The target is a DUF2007 domain-containing protein from Candidatus Schekmanbacteria, possibly just one domain of it: MDKEELWHEVFSTTDESEALVLKGLLESEGIRCQILSHKVPQLPVNINGLGLIKLEVLKDDVEKALDILSSKINQE

The starting design is a 92-residue minibinder: MSKEEKKDIIENGFAYVFYIQKKIDKGESPSRAIRLFLLYVKRVKKRHPKLGLIKKVFKYVLKLKKLAKKKNSDKDILKVLKEIIKYLEENQ

Co-folded model of the target and the binder:
């Protein structure tokens, strides 16, 4: 089985622009990252739970991704 | 550096510019979005320290960071974002 089947969520947002820039950041650190989006075209906002747009990484990259996201985003 | 790598850098540059503009348009602080842009550019600059494209973008992002510390700076930030867009388009 391909390791890609073990995708784990590391971040979620209602903001497509935020998802895109964070995906680019994780990829710049060497982490494969995919965006899972479940948009309803007739609604002006995302409606899937607390966030429609999810960033996912492979299981082996979860801790590194979380570390990057928490340390680099929360520095202020 | 490969052509795909340059394309990715330019596309991410546009994404950050758009993200910052969106924050300003919503009346939200652009500071976090600018900081994320700086982190991204620093990573690319580490990998490609002599790349003119990233050196120029880095200088623009430092200007954005300085502006974000000032009150009532949204108009000046938007002007710099327009300069970044023009530069990225010229290097596509």
């Amino acid at each position: 089985m391909d390791k890609e089947e073990l995708w784990h969520e590391v971040f979620s947002t209602t903001d497509e622009s935020e998802a895109l820039v964070l995906k680019g950041l994780l990829e710049s650190e060497g982490i494969r990252c995919q965006i899972l989006s479940h948009k309803v075209p007739q609604l002006p906002v995302n409606i899937n739970g607390l966030g429609l747009i999810k960033l996912e990484v492979l299981k082996d990259d979860v801790e590194k991704a979380l570390d990057i996201l928490s340390s680099k985003i929360n520095q202020e | 550096m490969s052509k795909e790598e340059k394309k990715d850098i330019i596309e991410n540059g546009f994404a950050y510019v758009f993200y910052i503009q969106k924050k300003i348009d919503k009346g939200e602080s652009p500071s976090r979005a600018i900081r994320l842009f700086l982190l991204y550019v620093k990573r690319v600059k580490k990998r490609h320290p002599k790349l003119g494209l990233i050196k120029k973008v880095f200088k623009y992002v430092l200007k954005l960071k300085k502006l974000a510390k000032k009150k009532n700076s949204d108009k000046d930030i938007l002007k710099v974002l327009k300069e970044i867009i023009k530069y990225l388009e010229e290097n596509q």

The binder lays its first two helices against a mostly helical site. Target residues V21, L22, G24 and L25 form a nonpolar patch, flanked by the acidic D15, E18 and E29, with K72, I73 and Q75 joining in from near the end of the chain. All structures here are models, and every verdict on binding comes from calculation, not experiment. Each candidate is built from the current lead, the best design so far, and compared with it.

What does K22L do? The binder's K22, on helix 1, rests against the target's D15 and forms a salt bridge with it. Predicted binding is reduced, and the model no longer settles on a reliable pose. Leucine cannot pair with a carboxylate, so the lost charge is the likely cause.

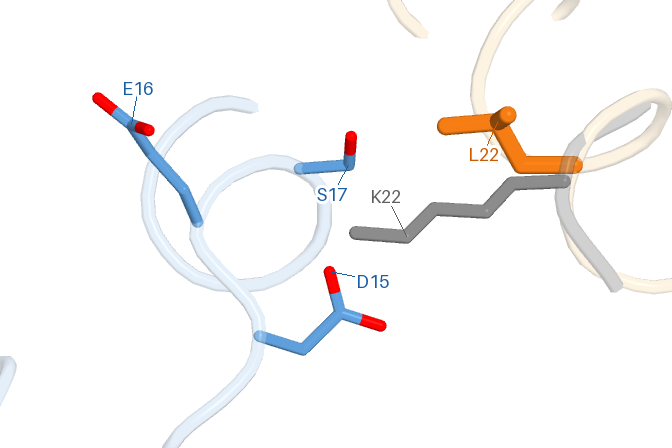
K22L near target D15, E16 and S17, with the old side chain in gray, the new one in orange and target residues in blue. In every panel, a dashed line is a polar contact in that particular model; a bond that most other predictions lack is treated as absent in the text.

How about R35Y, on helix 2? The arginine donates a hydrogen bond to the backbone of target Q75. Predicted binding is essentially unchanged, and the swap is not kept. Tyrosine leans on target K72 and I73 instead, perhaps making up in packing what it gives up in hydrogen bonding.

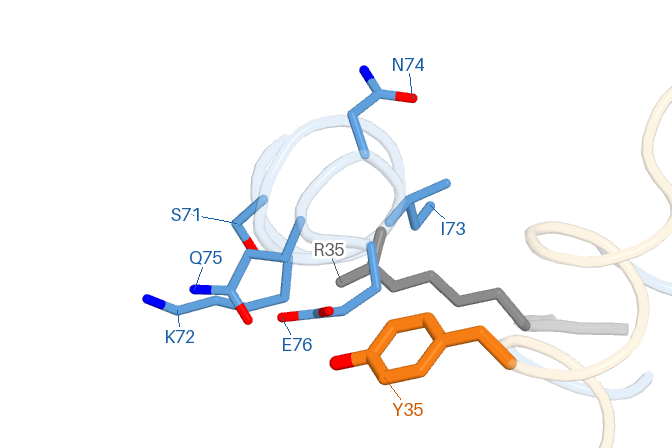
R35Y beside the target stretch from S71 to E76.

What happens with Y19Q? On helix 1, Y19 lies across target S17, E18 and V21 and hydrogen-bonds to E18. The candidate scores below the current lead, with no dependable placement on the target. Glutamine can still make hydrogen bonds, which suggests that the missing feature is the broad, flat ring.

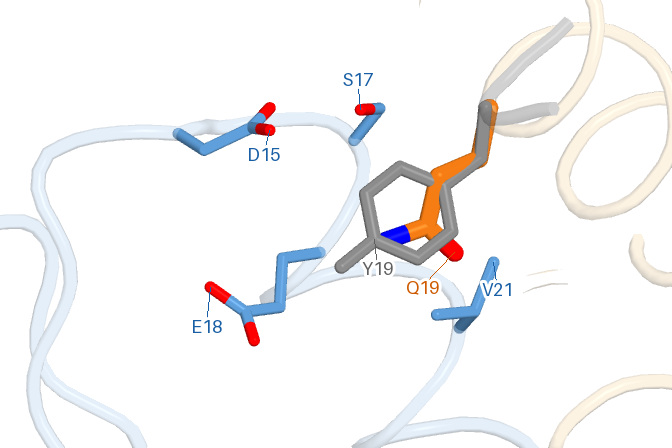
Y19Q with target D15, S17, E18 and V21.

Where does R35N land? It also replaces the arginine that reaches the backbone of target Q75. The calculation finds little difference, so the starting design stays. The short asparagine only grazes target E76, while binder L39 picks up a contact with target L25. Position 35 appears to tolerate quite different side chains.

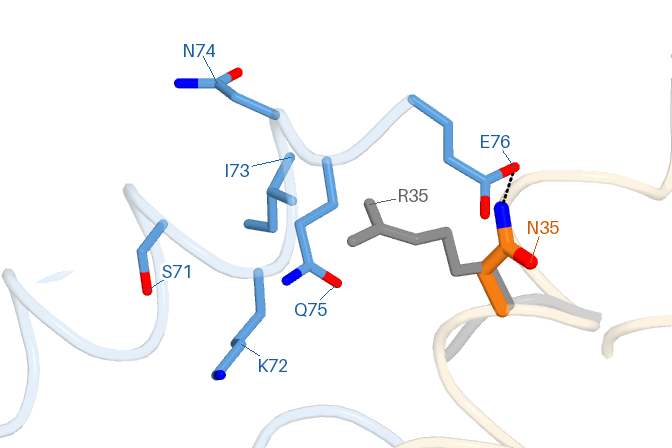
R35N alongside target residues S71 through E76.

And Y19F? This removes the hydroxyl that bonds to target E18 from the ring covering S17, E18 and V21. The predicted effect is neutral, and the current lead keeps its tyrosine. Phenylalanine covers the same residues, and binder L39 again gains target L25. The hydrogen bond looks dispensable as long as the ring remains.

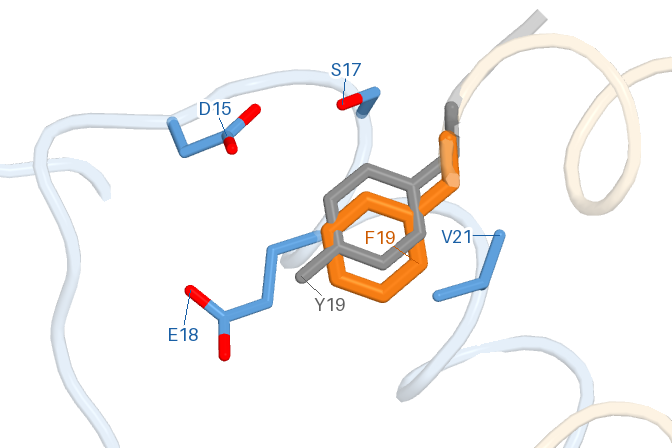
Y19F facing target S17, E18 and V21.

What of Y19V? Valine takes the place of the tyrosine spread over target S17, E18 and V21. This swap is disfavored by the calculation, and the modelled pose becomes uncertain. Taken with glutamine and phenylalanine, it suggests that being nonpolar is not enough, and that the position needs the reach and surface of an aromatic ring.

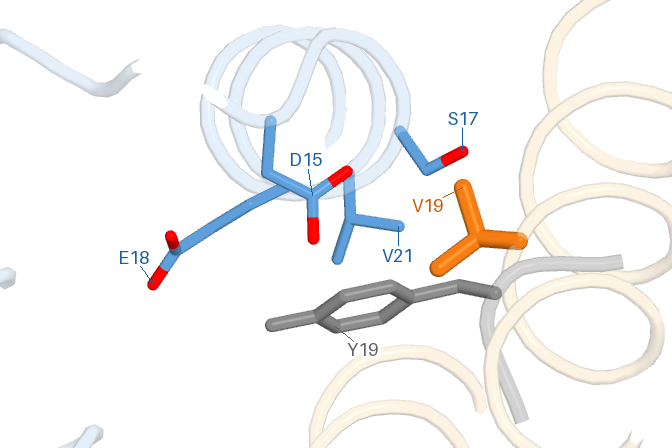
Y19V near target D15, S17, E18 and V21.

How does K22S fare? A small polar residue replaces the lysine paired with target D15. Predicted binding is weaker, and no clear binding mode emerges. With both serine and leucine falling short, the simplest reading is that D15 calls for a long, positively charged partner.

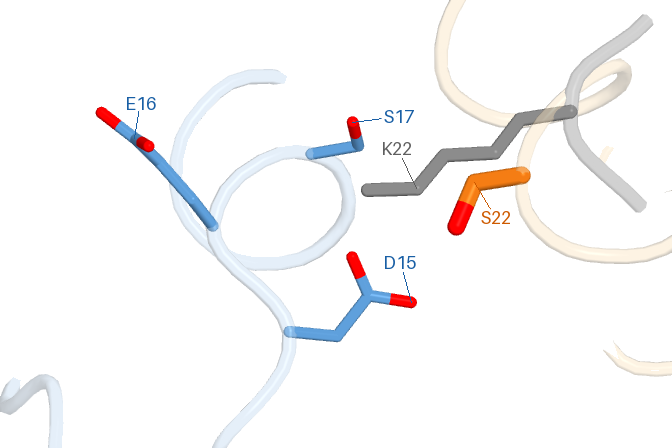
K22S next to target D15, E16 and S17.

What comes of D8K? Early in helix 1, the binder's D8 makes no consistent contact with the target. Predicted binding is improved, and this candidate becomes the current lead. The new lysine forms a salt bridge with target E27. Reversing the charge probably turns a mildly repulsive neighbor into a partner and extends the interface.

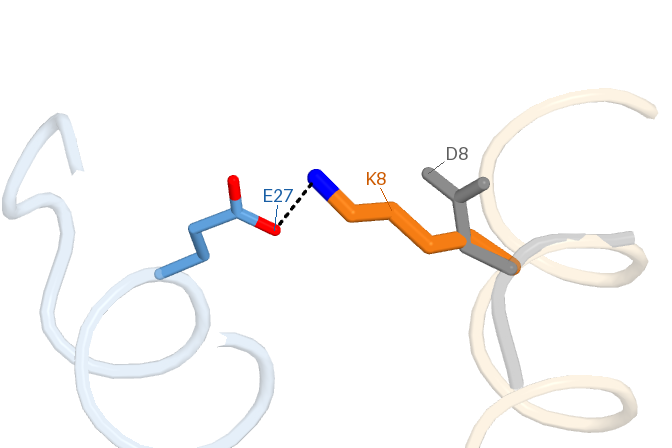
D8K and target E27.

What does Y16V bring? Y16, on helix 1, sits against target V21 and hydrogen-bonds to its backbone. The candidate scores far below the current lead, and the model cannot place it with confidence. Valine is much shorter and has no hydroxyl, so it plausibly gives up both the fit and the bond.

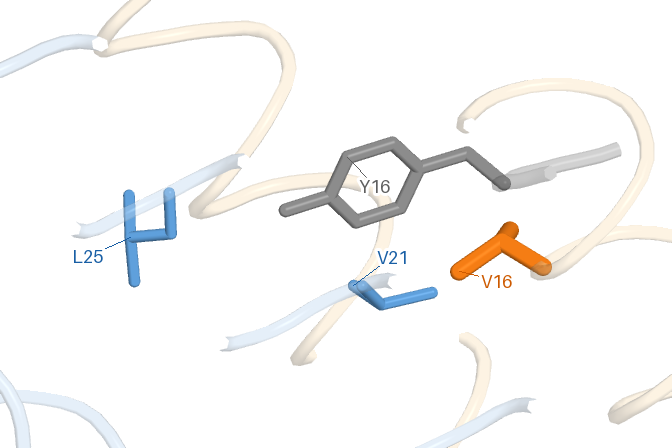
Y16V with target V21 and L25.

How does the calculation treat Y40L? On helix 2, Y40 lies over target G24, L25 and S28. The predicted effect is strongly negative, with no trustworthy pose. Glycine and serine leave a shallow stretch on a helix surface, which a flat tyrosine may fill better than a branched leucine.

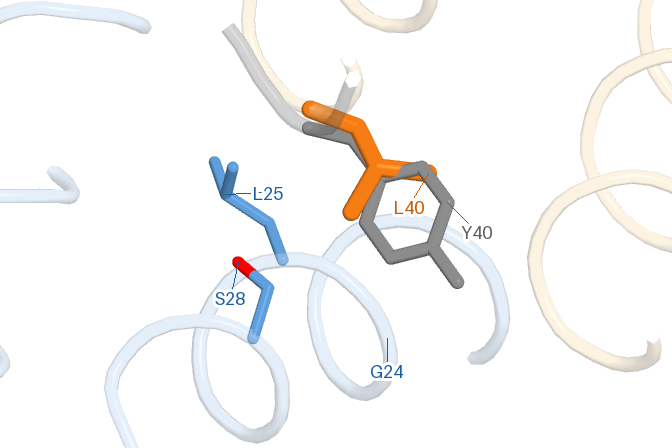
Y40L opposite target G24, L25 and S28.

What about Y16L? Leucine now stands in for the tyrosine that touches target V21 and bonds to its backbone. Predicted binding is sharply reduced, and the arrangement of the complex is again unclear. Neither aliphatic side chain substitutes for tyrosine, though these swaps cannot tell us whether its ring, its hydroxyl or both are responsible.

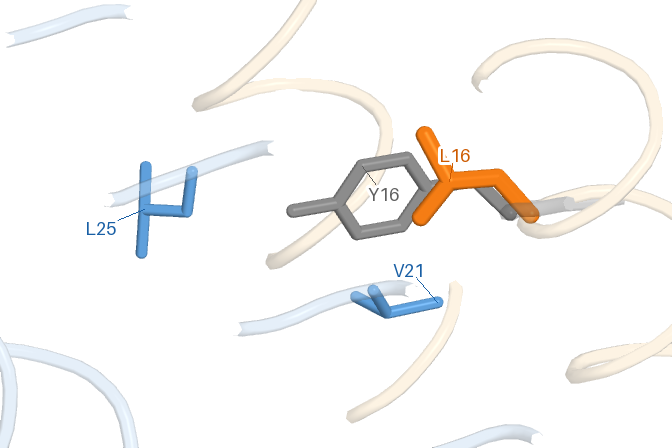
Y16L beside target V21 and L25.

What is the effect of N12D? The binder's N12, on helix 1, only brushes target G24. The swap is favored by the calculation and joins D8K in the current lead. Aspartate makes the same glancing contact, so the contacts do not explain the gain.

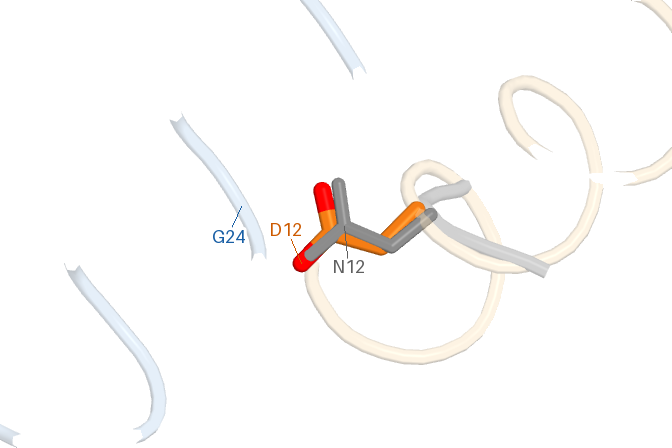
N12D near target G24.

Where does Y40F leave things? It takes just the hydroxyl off the tyrosine resting on target G24, L25 and S28. Predicted binding is much weaker, and the model finds no convincing pose. A flat ring alone therefore cannot account for the preference over leucine. The hydroxyl seems to matter, although Y40 shows no hydrogen bond to the target that would say why. The same swap was harmless at binder position 19, so each tyrosine has to be judged in its own setting.

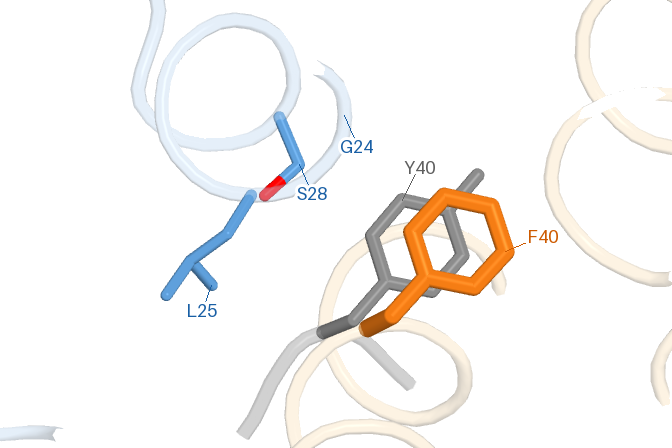
Y40F with target G24, L25 and S28.

How does A15N compare? The small A15, on helix 1, scarcely reaches target V21. This candidate scores above the current lead and replaces it. Asparagine settles against target L20, and over on helix 2, binder R32 gains a hydrogen bond to the backbone of target I73. The larger side chain may fill a gap and subtly adjust how the binder sits.

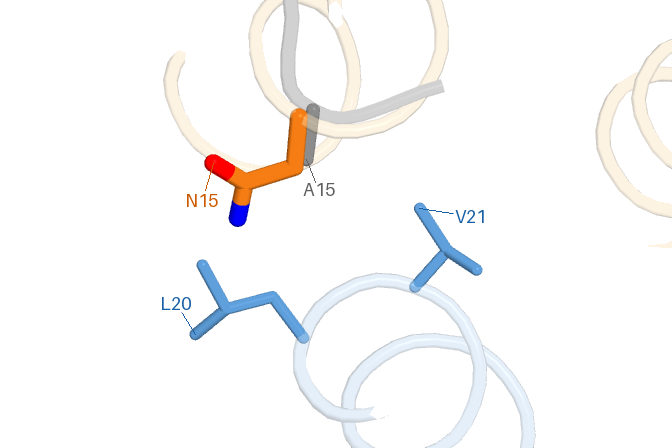
A15N alongside target L20 and V21.

What follows from L39H? On helix 2, L39 leans against target K72. Predicted binding stays about level, so the current lead retains leucine. Histidine touches the same lysine, apparently replacing the packing without finding a partner for its polar ring.

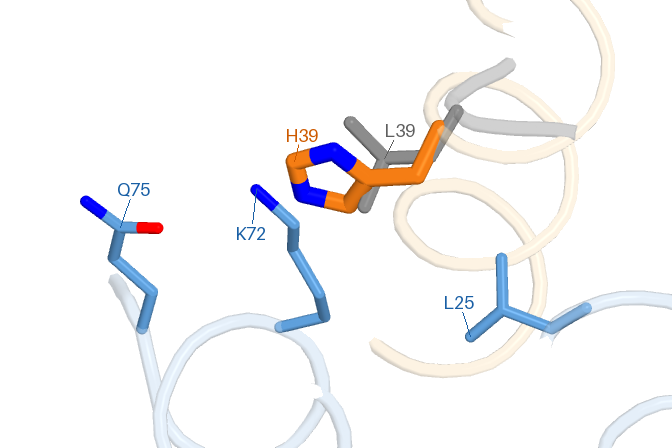
L39H among target L25, K72 and Q75.

What if L39H comes together with R43T? In the current lead, L39 touches target K72, while R43, a turn farther along helix 2, lies against target E29 and forms a salt bridge with it. Predicted binding is stronger, and both swaps are kept. H39 now contacts target L25 as well as K72 and hydrogen-bonds to E29. T43 nestles against target S28 and E29 and also hydrogen-bonds to E29. The shorter threonine may make room for histidine to reach that glutamate. L39H did not help alone, but R43T is never tried by itself, so the gain could belong to threonine or to the pair.

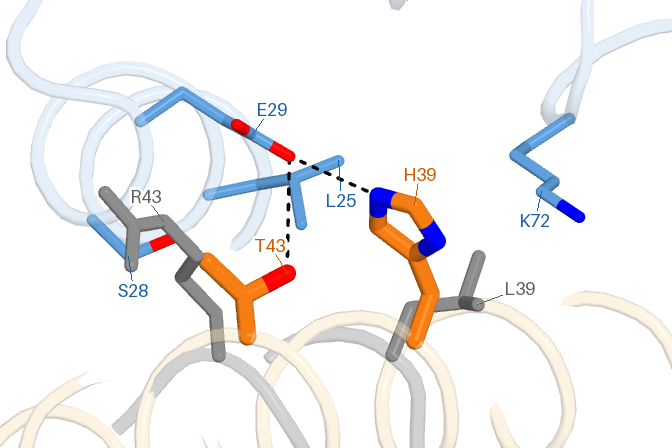
L39H and R43T with target L25, S28, E29 and K72.

The best design carries D8K, N12D, A15N, L39H and R43T. Its predicted binding is far stronger than that of the starting design, and its interface is modelled with confidence.

Its sequence is: MSKEEKKKIIEDGFNYVFYIQKKIDKGESPSRAIRLFLHYVKTVKKRHPKLGLIKKVFKYVLKLKKLAKKKNSDKDILKVLKEIIKYLEENQ

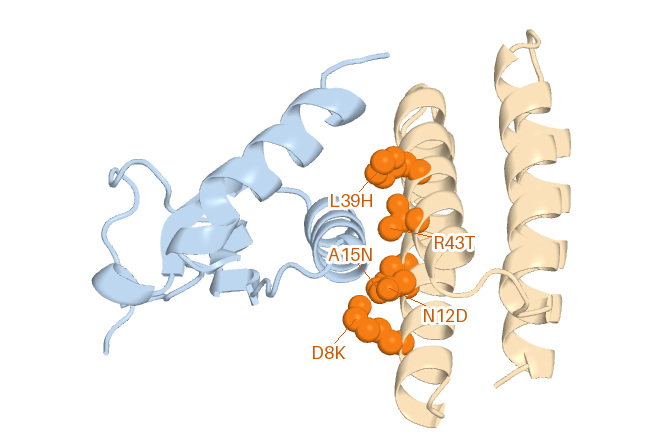
The whole final complex, with the target in pale blue, the binder in pale orange and side chains that differ from the start as orange spheres.

For this target, the predictions favor a core of aromatic binder residues laid along the target helix from S17 to S28. Positions 16 and 40 are the most sensitive and do best as tyrosine, one against target V21 and the other over G24, L25 and S28. Position 19 accepts tyrosine or phenylalanine.

Around that core, they favor partners for the target's acidic residues: lysine at binder position 22 for D15, lysine at 8 for E27, and histidine at 39 with threonine at 43 to hydrogen-bond to E29. Asparagine at 15, reaching target L20, is also preferred, as is aspartate at 12 for reasons that remain unclear. Binder R32 and L36 keep their contacts with target E18 and L22 but are untested, while position 35 is forgiving. The swaps to avoid, by these calculations, are those that remove the charge at 22, lose the ring at 16, 19 or 40, or take even the hydroxyl from Y40.